# A nanobody against the helical face of a DUF86 protein

A glutamate, the middle of three spaced along one helix, marks the site studied here on a DUF86 domain-containing protein from Pseudomonadota. The site extends onto a second helix, and the binder is a nanobody. Structures and effects on binding alike are computed from a model of the interface, and none is measured.

Target sequence: MARKVDHTLHDILEAIERVESVTSGKTLAEFEASWQLRYIVQRAIEIISEASRRIPAELQAAHPEIPWRKVMAIGNVLRHEYHGLSDKVIWGVVIDELPKLKIAIAAIASMLEK

Starting nanobody: QVKLEESGGGLVQAGRSLRLSCAASEHDPRISVKGWFRQAPGKERESVAVISVGNGVTSYADSVKGRFTISRDNAKKTLYLQMNSLKPEDTAVYYCAAINTKRLGSDSWGQGTQVTVSS

In silico complex, binder last:
């Protein structure tokens, strides 16, 4: 149980770090101009959302500092409302939300591995 | 592994301030997140404040937002926690950690410093 959770948390971190790798130094305009970049980012966000659903409810309840419902929901929104979502909203997730999620998840993973 | 040494703990009256320091033995480019954690008697360890090494983004526990500030001095390889408006419920052993997000089990932890807030 705990070892499986550790790997799920690590998968979330890896996906965030891959987004950081491809978006580093990029602007919103560059994101809007590159279908390849948008594809990578959207897929990575879906992976993060899907993995978050595998986190046991008990662990989620113990860490309310993470907005678990929002994280779990964003992948579903991307799949069903892609044509309606603006690139600005997706970019906002990359710039504002993923960095905060990364450090919160890293803290949880570190405490569980101790 | 990086060795971490906390200092600055002690006994203080409620409403007062303390500043914790965490000195690192060396720079480690594999460390991507640093933070302060605490454990009160009979309770589980909890995250207090964390900071991203790369971009400086911070996250705080709700219970300390507006009162505590994490910061760093890269030249001194030192992480700080400024703790203002201290409350008795802040009483705990405070730990510093350096986290490698790319490798499981490679994080470094200090031995802790006691903070006791009297009412």

Numbering is sequential along each chain and follows no antibody scheme. Each round modifies the current lead, the best design up to that point, and every replaced residue belongs to the binder.

## CDR3 and its neighbors

Round 1 puts asparagine in place of Arg103 in CDR3, and the predicted effect on binding is unfavorable. Neither side chain holds a steady contact with the target. The binder's Gly105 loses its backbone hydrogen bond to target Glu113, so the cost may be indirect. The starting design remains the lead.

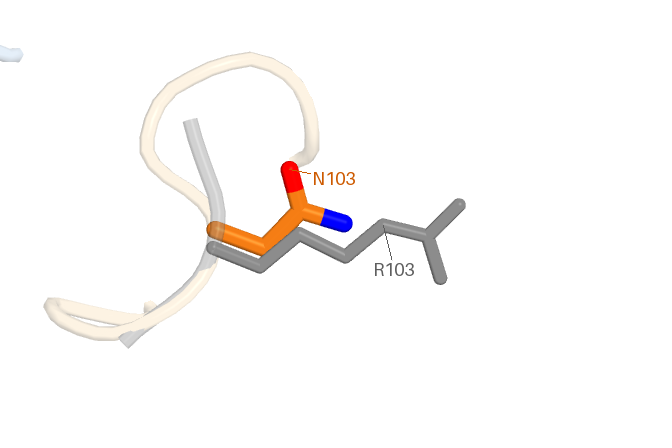
Asparagine in place of Arg103, with the old side chain gray and the new one orange; target residues, blue in these close-ups, are too distant to appear. Throughout, dashed lines are the polar contacts of just the one model drawn; only those that persist from model to model count as bonds in the text.

If we introduce isoleucine in place of Val33 (CDR1), serine in place of Asn55 (CDR2) and valine in place of Thr101 (CDR3) in round 2, we see much looser predicted binding. No reliable pose emerges, and the set is dropped. Val33 rests on target Ile103 and Ala106 in the lead, while Asn55 only grazes target Pro99. Thr101 lies against target Leu13 and hydrogen-bonds to Glu17, a bond that valine cannot make, though this may be only part of the cost.

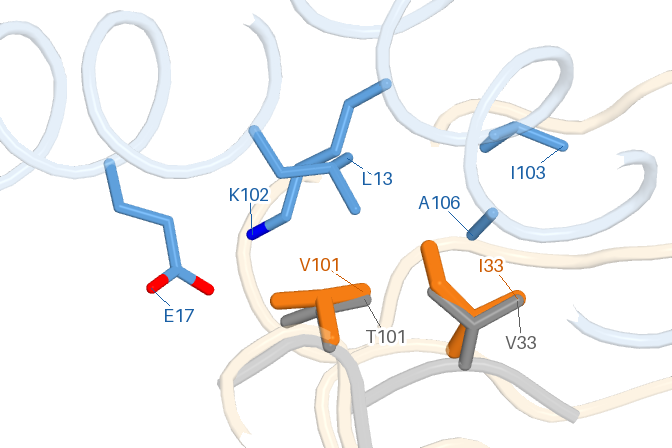
Valine in place of Thr101 and isoleucine in place of Val33, with target Leu13, Glu17, Lys102, Ile103 and Ala106.

Applied to the current lead in round 3, asparagine in place of Asp107 in CDR3 strongly favors predicted binding. The aspartate hydrogen-bonds to target Ser110 but holds a negative charge close to target Glu113. Asparagine keeps the Ser110 bond, settles against Glu113 and hydrogen-bonds to it through both side chain and backbone. A neutral amide of similar size apparently turns a repulsion into an attraction. The binder's Ser32 also gains a hydrogen bond to target Lys102, and this design becomes the lead.

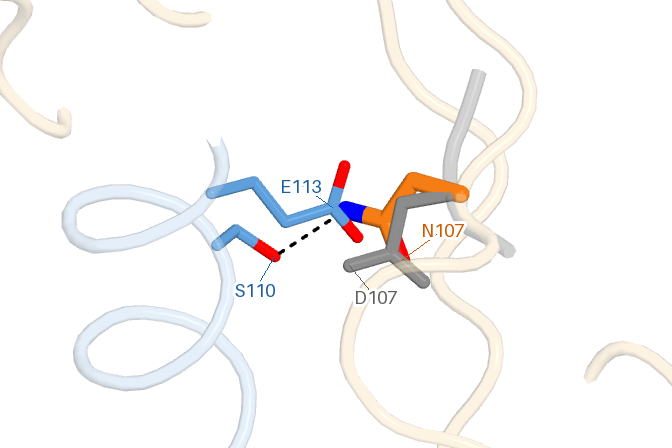
Asparagine in place of Asp107, with target Ser110 and Glu113.

Relative to the current lead, round 4, with leucine in place of Ser32 (CDR1), arginine in place of Thr101 and glycine in place of Ser106 (both CDR3), is predicted to bind worse. The pose changes: Arg101 forms salt bridges with target Glu14 and Glu17, and Leu32 lies against target Leu13 and Glu14. Gone are the hydrogen bond from Ser32 to target Lys102 and the backbone bond from Ser106 to target Glu113. The new charge pairs seem not to repay the rearrangement, and the lead stands.

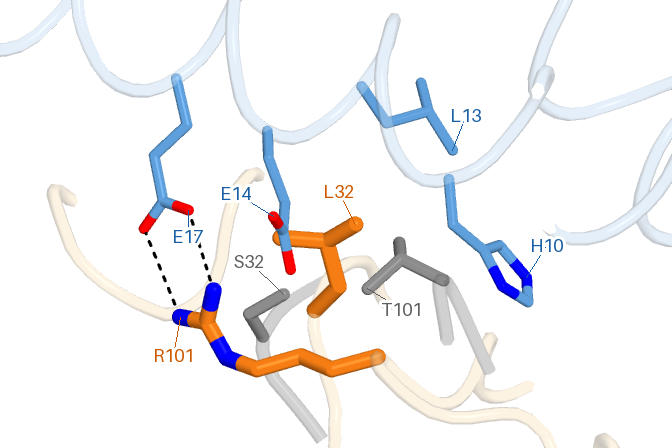
Arginine in place of Thr101 and leucine in place of Ser32, with target His10, Leu13, Glu14 and Glu17, the old binder overlaid on the new pose.

Round 5 again puts asparagine in place of Arg103, now alongside Asn107, with essentially no predicted effect. Neither residue engages the target steadily, and the framework's Arg45 loses a hydrogen bond to the backbone of target Ser110. The replacement is not kept, but the contrast with round 1 suggests that its effect depends on the surrounding sequence.

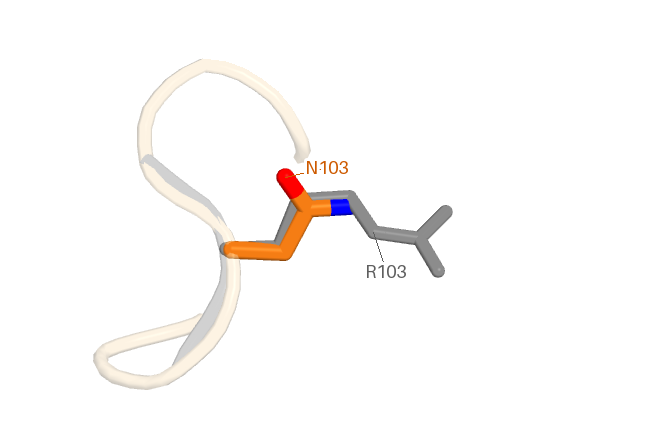
Asparagine in place of Arg103, with no target residue near enough to be drawn.

## CDR2 and the tip of CDR3

If we introduce tryptophan in place of Val50 (CDR2), leucine in place of Ile99 and phenylalanine in place of Leu104 (both CDR3) in round 6, the model predicts much looser binding. Trp50 covers the same target residues as valine, Ile103 and Ala107, and Leu99 adds target Ser110 to its contact with Ala106. Phe104 stays near target Asp6, His10 and Ala109 but loses Leu9. The hydrogen bonds from binder Ser32 and Arg45 also disappear. The added bulk may disturb how the binder sits, and all three replacements are discarded.

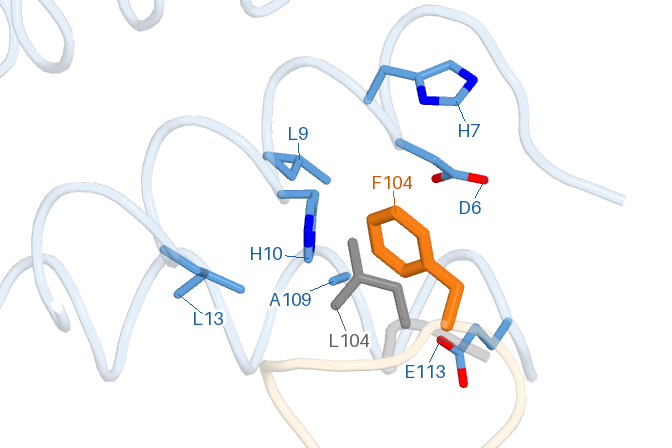
Phenylalanine in place of Leu104, with target Asp6, His7, Leu9, His10, Leu13, Ala109 and Glu113.

Applied together to the current lead in round 7, aspartate in place of Ser52, threonine in place of Asn55 (both CDR2) and asparagine in place of Arg103 favor predicted binding. Ser52 merely brushes target Ile103, whereas Asp52 forms a salt bridge with target Lys102, despite the like charge of target Glu20 nearby. Thr55 gives up a marginal contact with target Pro99, and position 103 still has no steady partner. The salt bridge is the likeliest source of the gain, although it is not tested alone. All three replacements are carried forward.

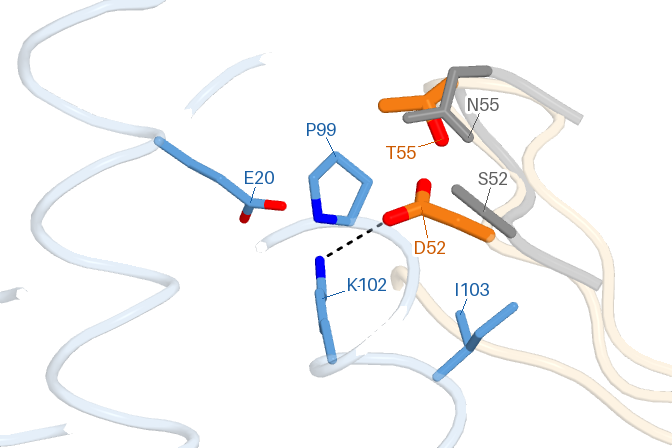
Aspartate in place of Ser52 and threonine in place of Asn55, with target Glu20, Pro99, Lys102 and Ile103.

Relative to the current lead, round 8, with leucine in place of Val53, threonine in place of Val57 (both CDR2) and asparagine in place of Leu104, probably binds better, according to the model. Position 53 stays clear of the target, while Thr57 keeps valine's contacts with target Pro99 and Lys100 and adds Ile103. Asn104 gives up leucine's contacts with target Asp6, Leu9, His10 and Ala109. Elsewhere, binder Asn100 gains a backbone hydrogen bond to target His10, and binder Ser32 bonds to target Glu17. Releasing the leucine may let CDR3 settle differently against this polar helix. The whole set enters the lead.

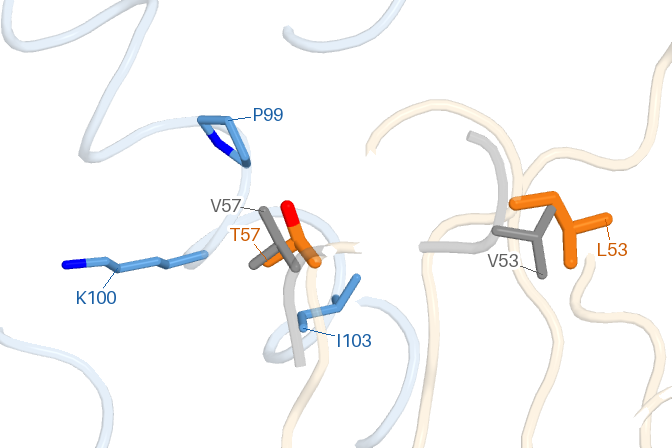
Threonine in place of Val57 and leucine in place of Val53, with target Pro99, Lys100 and Ile103.

Round 9 puts valine in place of Ile51, alanine in place of Thr58 (both CDR2) and aspartate in place of Asn103, and the prediction is strongly unfavorable. Positions 51 and 58 only skim target Ile103, before and after. Asn103, however, is now well engaged in the lead: it lies against target His7 and His10, hydrogen-bonds to Asp11 and reaches Glu14 through its backbone. Asp103 retains only a faint contact with His10, plausibly because the two acidic residues repel it. The lead is unchanged.

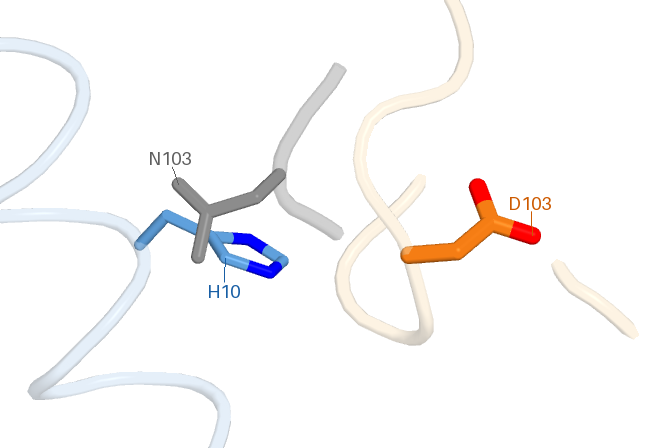
Aspartate in place of Asn103, with target His10, the old binder overlaid on the new pose.

## CDR1 and CDR3 along the acidic helix

If we introduce leucine in place of Val33, glutamine in place of Ile99 and tyrosine in place of the binder's Lys102 (CDR3) in round 10, predicted binding is far looser. The model finds no dependable pose, and the set is rejected. In the lead, Val33 rests on target Lys102 and Ile99 on target Ala106. The binder's lysine lies along target Glu14 and forms a salt bridge with Glu17, which uncharged tyrosine cannot reproduce, though any of the three replacements could contribute.

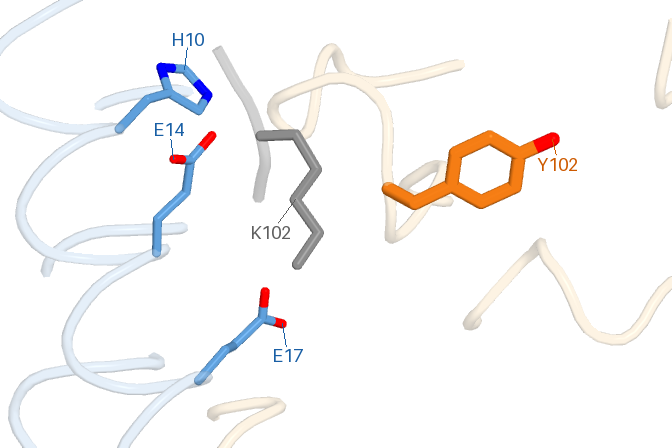
Tyrosine in place of binder Lys102, with target His10, Glu14 and Glu17, the variant overlaid on the earlier pose.

Applied to the current lead in round 11, alanine in place of Leu53, proline in place of Asn103 and serine in place of Asn107 disfavor predicted binding. Position 53 remains out of contact. Pro103 touches target His10 but, lacking both a side-chain amide and a backbone NH, loses the bonds to Asp11 and Glu14. Ser107 bonds to target Glu113 but no longer to Ser110. These polar losses probably outweigh the nonpolar contacts gained elsewhere, and nothing is kept.

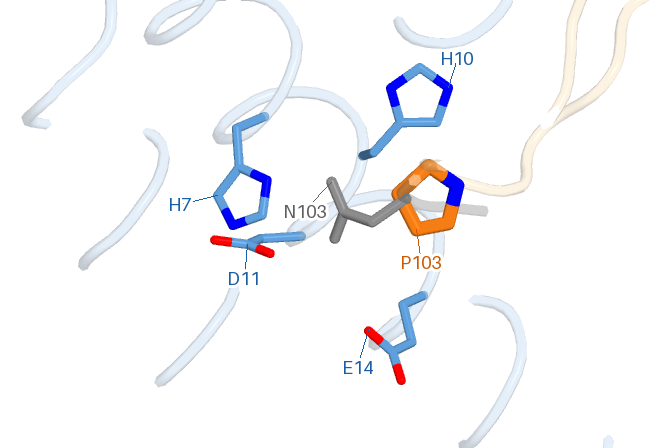
Proline in place of Asn103, with target His7, His10, Asp11 and Glu14.

Relative to the current lead, round 12, with isoleucine in place of Thr101 and proline in place of both binder Lys102 and Ser106, is expected to bind worse. Ile101 still lies against target Leu13 and Glu17 but cannot hydrogen-bond to the glutamate, and Pro102 forfeits the salt bridge to it. Position 106 stays at the fringe of target Glu113, and binder Asn100 loses its bonds to target His10. Depriving Glu17 of its CDR3 partners is a plausible cause. The lead stands.

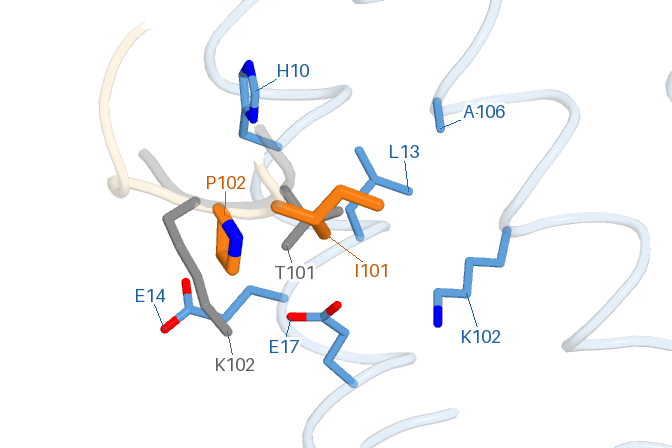
Isoleucine in place of Thr101 and proline in place of binder Lys102, with target His10, Leu13, Glu14, Glu17, Lys102 and Ala106.

Round 13 puts leucine in place of Asn100, glycine in place of Asn103 and threonine in place of Ser106, all in CDR3, with an unfavorable predicted effect. Asn100 bonds to target His10, and Asn103 to target Asp11 and Glu14, whereas neither successor holds any steady contact. Thr106, like serine, hardly reaches target Glu113. The loop appears to lose its hold on this end of the helix, and the set is dropped.

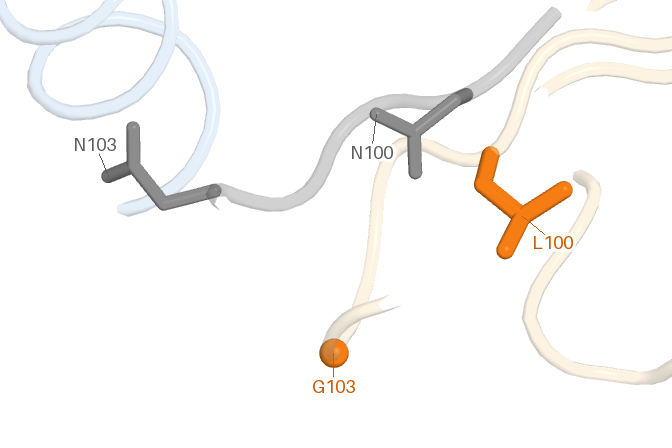
Glycine in place of Asn103 and leucine in place of Asn100, the old binder overlaid on the new pose, with no target residue in range.

If we introduce tryptophan in place of Val33, tyrosine in place of Asp52 and histidine in place of Thr101 in round 14, we see far looser computed binding. No credible pose is found, so the lead is retained. Val33 and Asp52 both meet target Lys102 in the lead, and Thr101 meets target Leu13 and Glu17. Three rings may crowd positions that suit small side chains, and tyrosine also removes the charge needed for the salt bridge.

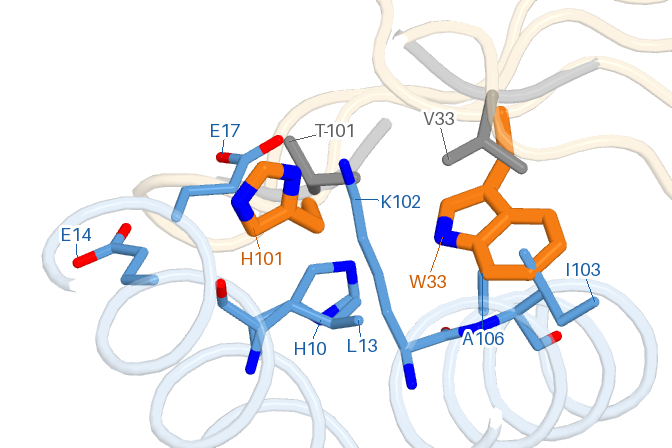
Histidine in place of Thr101 and tryptophan in place of Val33, with target His10, Leu13, Glu14, Glu17, Lys102, Ile103 and Ala106, the variant overlaid on the earlier pose.

Applied to the current lead in round 15, threonine in place of Ser32 is predicted to be roughly binding-neutral. Both residues hydrogen-bond to target Glu17 and Lys102, which suggests that the hydroxyl does the work and the extra methyl is tolerated. Serine stays.

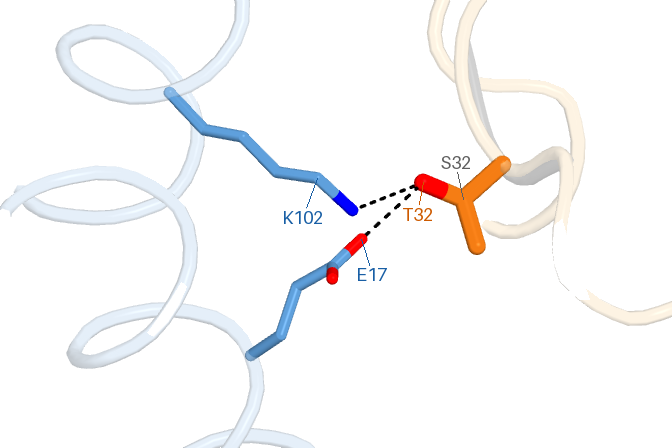
Threonine in place of Ser32, with target Glu17 and Lys102.

Relative to the current lead, round 16, with glutamine in place of Asp52, isoleucine in place of Asn100 and arginine in place of Thr101, is predicted to bind much worse. The model cannot place this variant with confidence, and it is discarded. Glutamine lacks the charge that pairs with target Lys102, isoleucine lacks the amide that bonds to target His10, and arginine is far longer than the threonine beside target Leu13 and Glu17. Their separate costs are unknown.

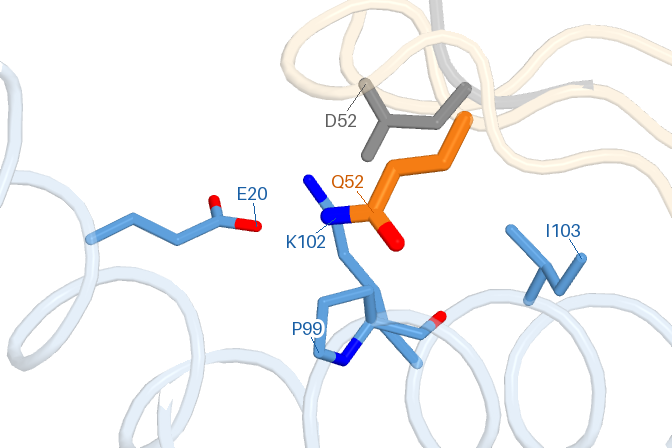
Glutamine in place of Asp52, with target Glu20, Pro99, Lys102 and Ile103, the variant overlaid on the earlier pose.

## The interface as a whole

The best design is the lead from round 8, which carries Asp52, Leu53, Thr55, Thr57, Asn103, Asn104 and Asn107. Its interface is modelled with confidence, and it is predicted to bind far better than the starting nanobody.

Final nanobody: QVKLEESGGGLVQAGRSLRLSCAASEHDPRISVKGWFRQAPGKERESVAVIDLGTGTTSYADSVKGRFTISRDNAKKTLYLQMNSLKPEDTAVYYCAAINTKNNGSNSWGQGTQVTVSS

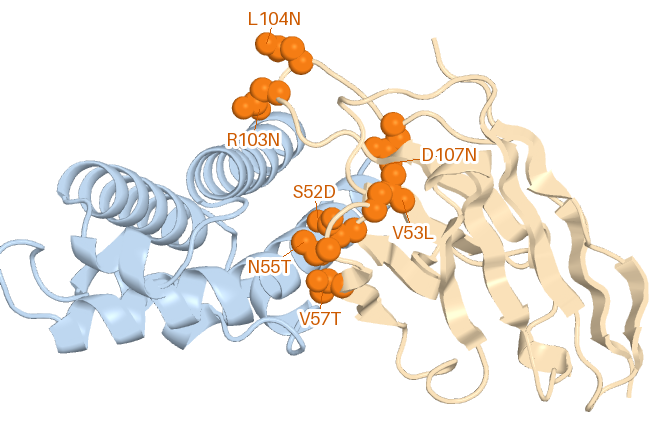
The final complex, with the target pale blue, the binder pale orange and the side chains that differ from the start as orange spheres.

The predictions favor a binder that meets this target's charged rim with compact polar side chains. The clearest preference, isolated by a single replacement, is for a neutral amide over an acid at binder position 107, beside target Ser110 and Glu113. Most other preferences are inferred from combined replacements. On the acidic helix, they favor asparagines at binder positions 100 and 103 for target His10, Asp11 and Glu14, and binder Thr101 and Lys102 for target Glu17. A small hydroxyl residue at binder position 32 links target Glu17 and Lys102, and an aspartate at position 52 pairs with that lysine.

Along the second helix, modest side chains at binder positions 33, 50, 57, 59 and 99 cover the target surface from Pro99 to Ala107, while framework Phe37 and Trp109 rest near target Ser110. The predictions argue against acids at binder positions 103 and 107, added bulk at 33 and 50, and replacements that strip CDR3 of its polar bonds to the acidic helix.